Scientist: The target is an alpha/beta fold hydrolase from Pseudomonadota: MSTFLYGAHVHANDIRQHYLRYGGHGPALILVPGITSPAITWGFVAERLGEKYDVYVLDVRGRGLSSSGPELAYDAETCAQDVNAFAAALNLGSYALLGHSMGARFALSAAALRP

The starting nanobody, numbered sequentially, is: EVQLQASGGGLVQPGGSLRLSCAASGITISDYEISWYRQAPGKQREVVATIRSNGVIAYQDSVEGRFTISRDMAKNTVYLQMNSLKPEDTAVYFCNARNRYNPEADYWGQGTQVTVSS

Folding the sequences together gives this model.
Amino acid sequence: MSTFLYGAHVHANDIRQHYLRYGGHGPALILVPGITSPAITWGFVAERLGEKYDVYVLDVRGRGLSSSGPELAYDAETCAQDVNAFAAALNLGSYALLGHSMGARFALSAAALRP
Amino acid sequence: EVQLQASGGGLVQPGGSLRLSCAASGITISDYEISWYRQAPGKQREVVATIRSNGVIAYQDSVEGRFTISRDMAKNTVYLQMNSLKPEDTAVYFCNARNRYNPEADYWGQGTQVTVSS
Repeated sequence: MSTFLYGAHVHANDIRQHYLRYGGHGPALILVPGITSPAITWGFVAERLGEKYDVYVLDVRGRGLSSSGPELAYDAETCAQDVNAFAAALNLGSYALLGHSMGARFALSAAALRP
Repeated sequence: EVQLQASGGGLVQPGGSLRLSCAASGITISDYEISWYRQAPGKQREVVATIRSNGVIAYQDSVEGRFTISRDMAKNTVYLQMNSLKPEDTAVYFCNARNRYNPEADYWGQGTQVTVSS
């Protein structure tokens, strides 16, 4: 089965964001799943990418083990800001984004909004 | 030669405290991500706490609020303060040092046993 290095939380963009880390070496890569897919369901892809990259699979707000609740905003810009704040909070420096479905929209928006 | 020497384990009653130490040689801990892992009998090894080179800290949910990771740069040592210990915290605890930019930089210390029991 897919084997992540660890799962963890980081405070970024005013929420607790959860991620799974794979590989641990090489260029950083943030995977942004679609809104119906928690980070754990990406294990096969992330494990393969982890052979060459330091891979971070994000739980988008309201999903998996990241913060959720009716008082949070869930618009695309806010979700994109989550991605940028995540990278900043971990001081990843240079990194690539890979998104699927709605996660691709969040990843593209995050790249466009990057501070 | 890189060495990570974990110590401070022992037998303690529920609600008690222990402080684990991971003394490093051969590396400078500020250049590394240092993690405490634990492994209970019959279970997979899991991360407990991590401190990244830039000082960002992460905890496993089950220990957040009870455990505190810290480091002393002058002693080149990383600590895990464990408070309010529970029987489910019983495990062998290991420290790990990792550097993202060096695939050979993935070092493990010897484990130290923590047993929480009446």

Colleague: The structures and binding changes alike are computed predictions, not measurements.

Scientist: What does R52->F/R100->K/A105->E do to the nanobody?

Colleague: R52 is in CDR2 and the others in CDR3, with contacts unknown because the starting design has no reliable placement on the target. The mutant comes out behind in the prediction. It cannot be placed either, so contacts offer no explanation.

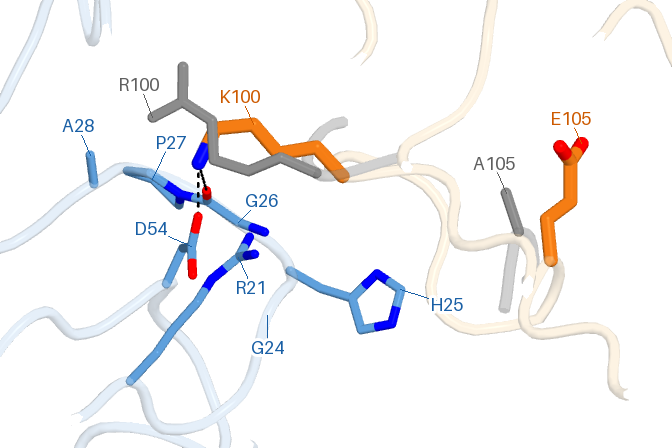
R100->K and A105->E near target R21, H25 and D54, with old side chains gray, new ones orange and target residues blue. Only one of the repeated predictions is pictured each time, with dashes for its possible hydrogen bonds; the discussion ignores those that don't recur across predictions.

Scientist: And R52->K/V56->K/P103->A?

Colleague: These alter the same two loops and together are predicted to diminish binding. The binding mode stays uncertain, and the starting design remains the parent sequence.

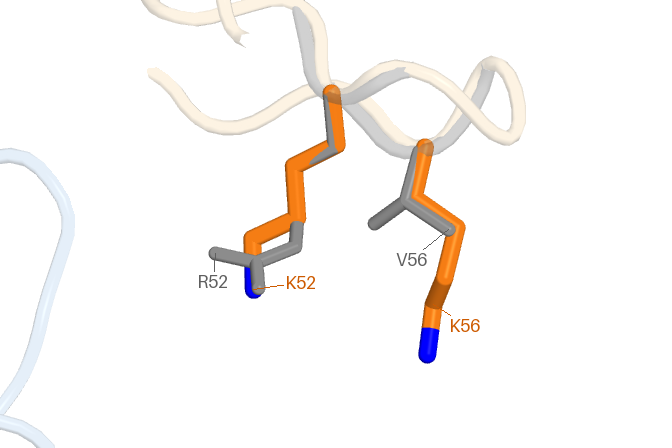
R52->K and V56->K, with the old binder laid onto the new pose.

Scientist: How about N54->L alone?

Colleague: Replacing this polar CDR2 residue with a hydrophobic one is predicted to be deleterious. There is still no trustworthy interface to suggest why.

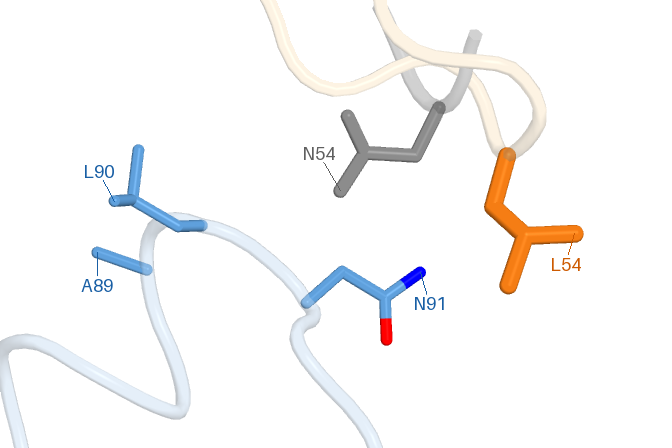
N54->L beside target A89, L90 and N91.

Scientist: What happens with P103->H?

Colleague: This CDR3 proline has no assignable contacts. The mutation is predicted to boost binding and is carried forward. A definite pose emerges, with H103 resting against target H25. That contact may help, or removing proline may free the loop to fit.

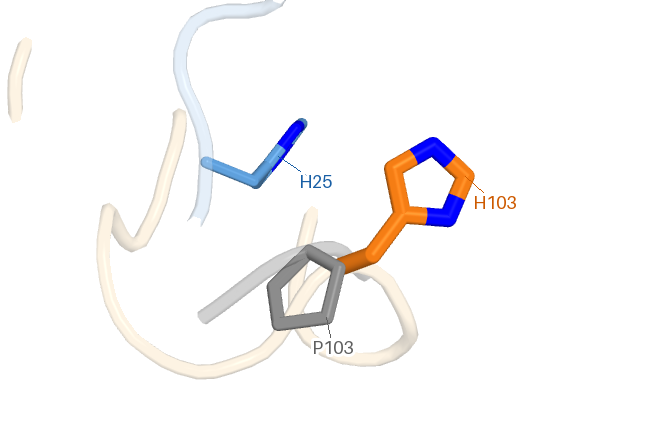
P103->H beside target H25.

Scientist: From there, what about N54->T/Y59->D/H103->R?

Colleague: Binder N54 hydrogen-bonds to the target's L90 backbone and lies against its N91. Y59, also in CDR2, grazes target G7, and H103 meets target H25. The mutant comes out ahead in the prediction and becomes the parent sequence.

D59 makes a salt bridge with target R16 and a backbone hydrogen bond with target H9, while binder D61 pairs backbones with target G7. R103 stays against target H25, and T54 only brushes target N91. Pairing along the target's strand plausibly helps, though no mutation can be credited alone.

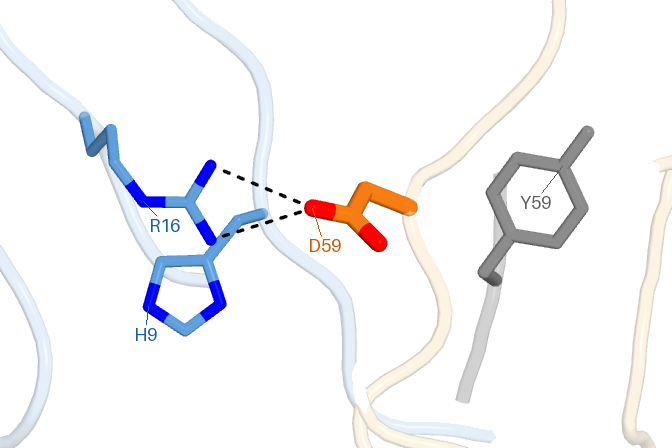
Y59->D near target H9 and R16, with the old binder laid onto the new pose.

Scientist: How does E33->M/V56->I/R100->K fare?

Colleague: E33 in CDR1 forms a salt bridge with target R21, and V56 sits against target L90. R100 bonds to the target's G26 backbone and pairs with the charge on its D54. The combination is predicted to be severely damaging, and the pose becomes unreliable. Disturbed salt bridges could be responsible, but the effects cannot be separated.

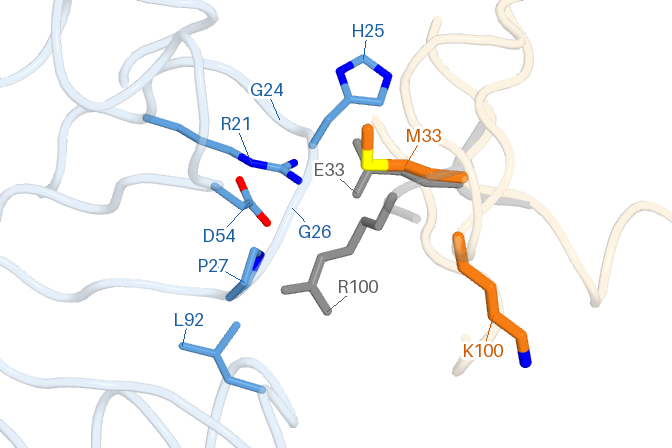
R100->K and E33->M near target R21, G26 and D54, with the mutant laid onto the earlier pose.

Scientist: What about R52->F by itself?

Colleague: R52 hydrogen-bonds to the target's Y56 and L90 backbone, but lies near its positively charged R21. The mutation is predicted to be beneficial and joins the parent sequence.

F52 packs against target L90, while binder S53 and T54 gain hydrogen bonds to target N91 and the A89 backbone, respectively. A neutral ring probably suits the leucine and relieves repulsion. This mutation was also in the first, losing mutant, so its value seems to depend on the surrounding sequence.

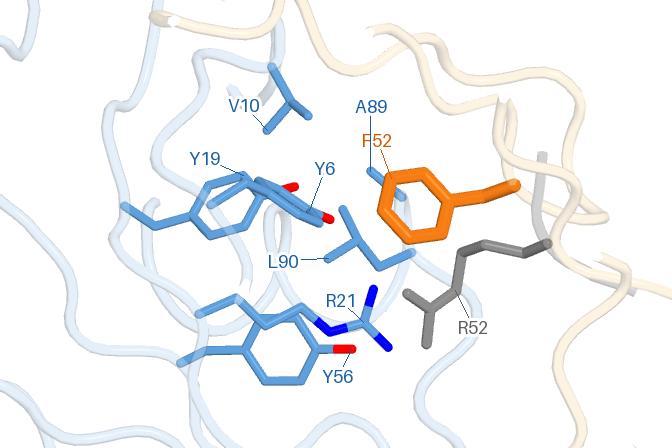
R52->F among target R21, Y56 and L90.

Scientist: And E33->L?

Colleague: E33 still holds its salt bridge with target R21. This mutant falls far behind in the prediction. Leucine scarcely reaches the arginine and cannot balance its charge, which likely explains the drop.

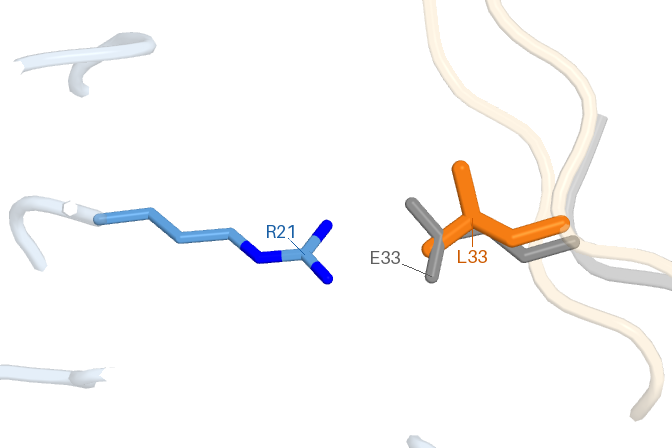
E33->L beside target R21.

Scientist: What does D59->Q do?

Colleague: D59 engages the target's R16 side chain and H9 backbone. Glutamine is predicted to diminish binding sharply. The backbone bond survives and the salt bridge disappears, so either the lost charge or the longer side chain could be the cause.

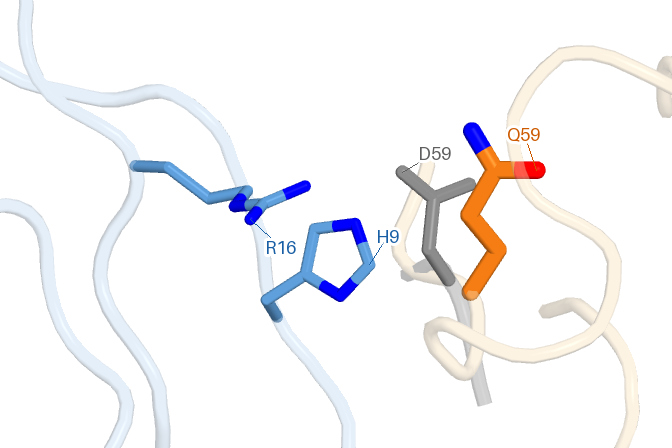
D59->Q beside target H9 and R16.

Scientist: How about I57->L?

Colleague: I57 in CDR2 only skims target H9 and V10. The swap is predicted to be neutral and is not kept. Leucine makes the same faint contacts, suggesting this side chain contributes little, and contacts gained elsewhere bring no net benefit.

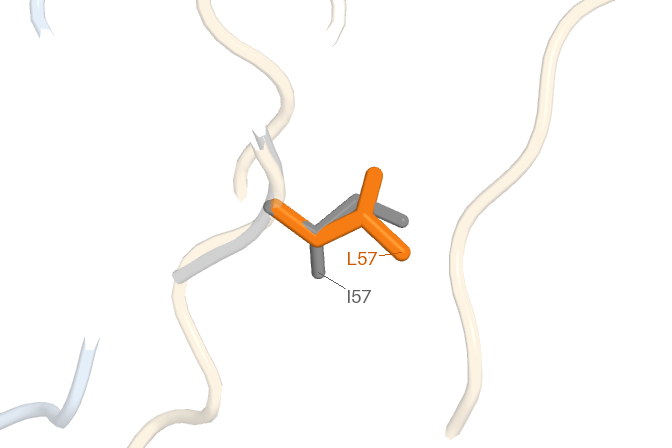
I57->L in close-up.

Scientist: And F52->W?

Colleague: F52 rests on target L90. Tryptophan comes out behind in the prediction, although it touches both that leucine and target Y56. The contacts don't explain this; perhaps the larger ring fits less comfortably.

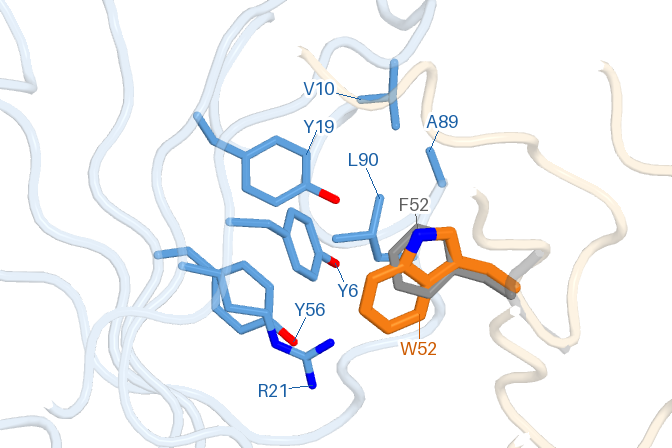
F52->W among target R21, Y56 and L90.

Scientist: What happens with T54->G/D59->Y/R103->P?

Colleague: T54 contacts target A89 and N91, D59 holds target H9 and R16, and R103 leans on target H25. The set is predicted to be strongly deleterious. The pose shifts, G54 and Y59 make only glancing contacts, P103 has no stable partner, and binder D61 loses target G7. Weakening several attachment points together is the likely cost.

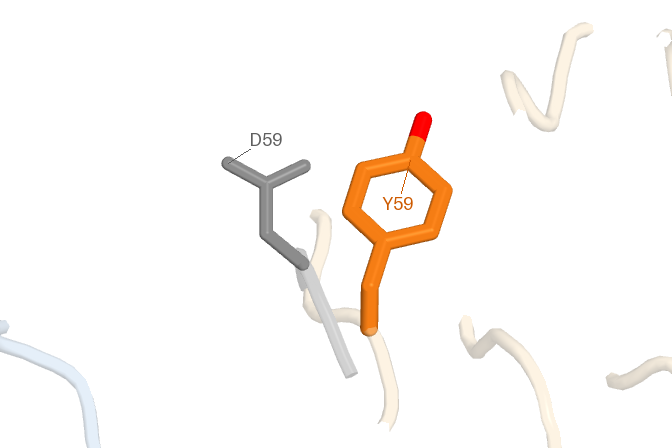
D59->Y, with the old binder laid onto the new pose.

Scientist: What about A58->R?

Colleague: This CDR2 alanine lightly touches target A8, H9, V10 and Y19. Arginine is predicted to be highly damaging, leaving no dependable pose. There is probably too little room against these strands for a long, charged side chain.

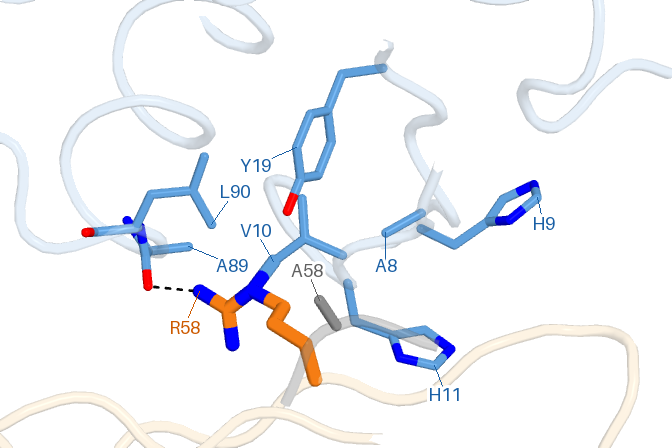
A58->R near target A8, H9, V10 and Y19.

Scientist: How does D59->N compare with the parent sequence?

Colleague: Again, the aspartate bonds with target H9 and R16. Asparagine is predicted to be tolerated, with binding about unchanged, so D59 stays. Like glutamine, it keeps the backbone bond and loses the salt bridge. Since only glutamine suffers, side-chain length and shape appear to matter more here than charge.

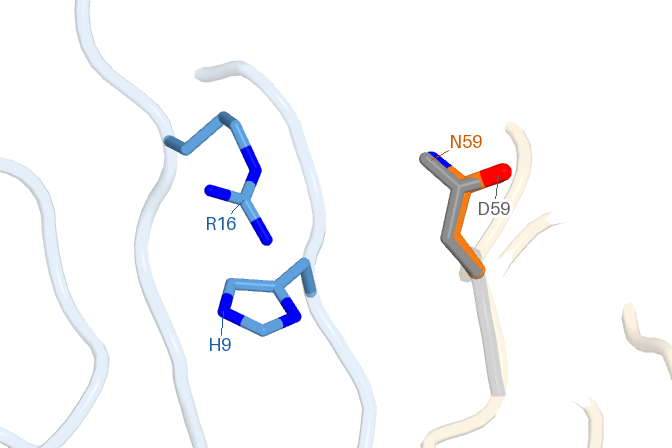
D59->N beside target H9 and R16.

Scientist: And I57->L/D59->L/D106->Y?

Colleague: I57 skims target H9 and V10, D59 has those same bonds, and D106 in CDR3 hydrogen-bonds to target H25. The prediction puts this mutant far behind.

L57 and Y106 preserve their predecessors' contacts, but L59 loses both backbone bond and salt bridge, and binder R100 loses its backbone pairing with target G26. Binder E64 picks up target H9 and R16, evidently without compensating. Because I57->L alone is neutral, suspicion falls on L59, though Y106 may contribute.

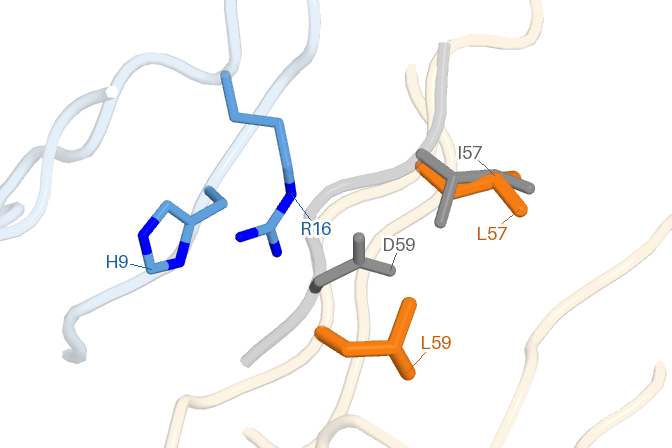
D59->L and I57->L near target H9 and R16.

Scientist: What does E33->Y do?

Colleague: It replaces the charged partner of target R21 and is predicted to diminish binding. The pose shifts, with Y33 hydrogen-bonding to the backbone of target L90 and N91, while binder R100 loses its salt bridge with target D54. The new bonds may soften the loss compared with leucine, but apparently cannot replace the charge pairs.

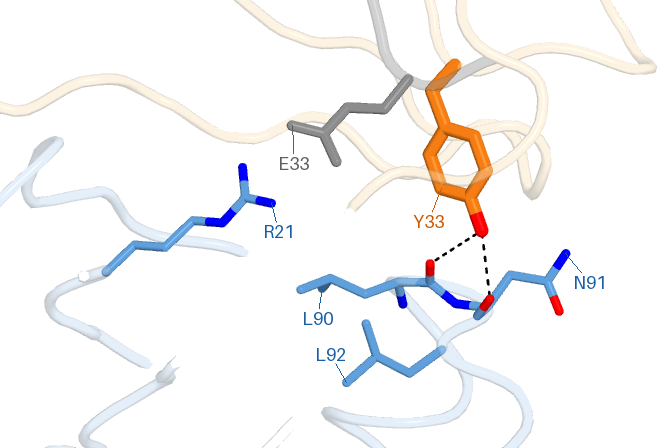
E33->Y near target R21, L90 and N91.

Scientist: Which design is best overall?

Colleague: The one carrying R52->F/N54->T/Y59->D/P103->R, which comes out far ahead of the start in the prediction and has a confidently modelled interface: EVQLQASGGGLVQPGGSLRLSCAASGITISDYEISWYRQAPGKQREVVATIFSTGVIADQDSVEGRFTISRDMAKNTVYLQMNSLKPEDTAVYFCNARNRYNREADYWGQGTQVTVSS

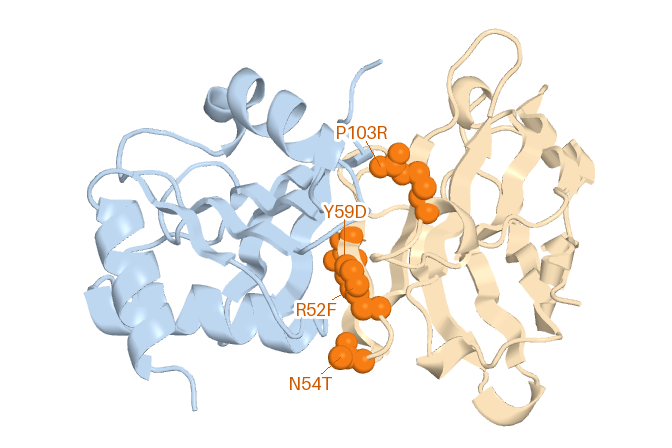
The whole complex, with target pale blue, binder pale orange and side chains that differ from the start as orange spheres.

Scientist: So what does this target want from a binder?

Colleague: The predictions favor glutamate at binder position 33 facing target R21, and phenylalanine at 52 against target L90. They favor a short polar residue at 59, aspartate or asparagine, with the backbones of 59 and 61 paired to target H9 and G7, and a small residue at 58.

Binder S53, T54 and V56 cover the patch around target A89 and N91. In CDR3, R100 holds target G26 and D54, while R98, R103 and D106 gather around target H25, though those side-chain preferences are less well isolated.

The predictions argue against losing the acid at 33, arginine or tryptophan at 52, arginine at 58, and longer or hydrophobic residues at 59. Proline at 103 also looks best avoided.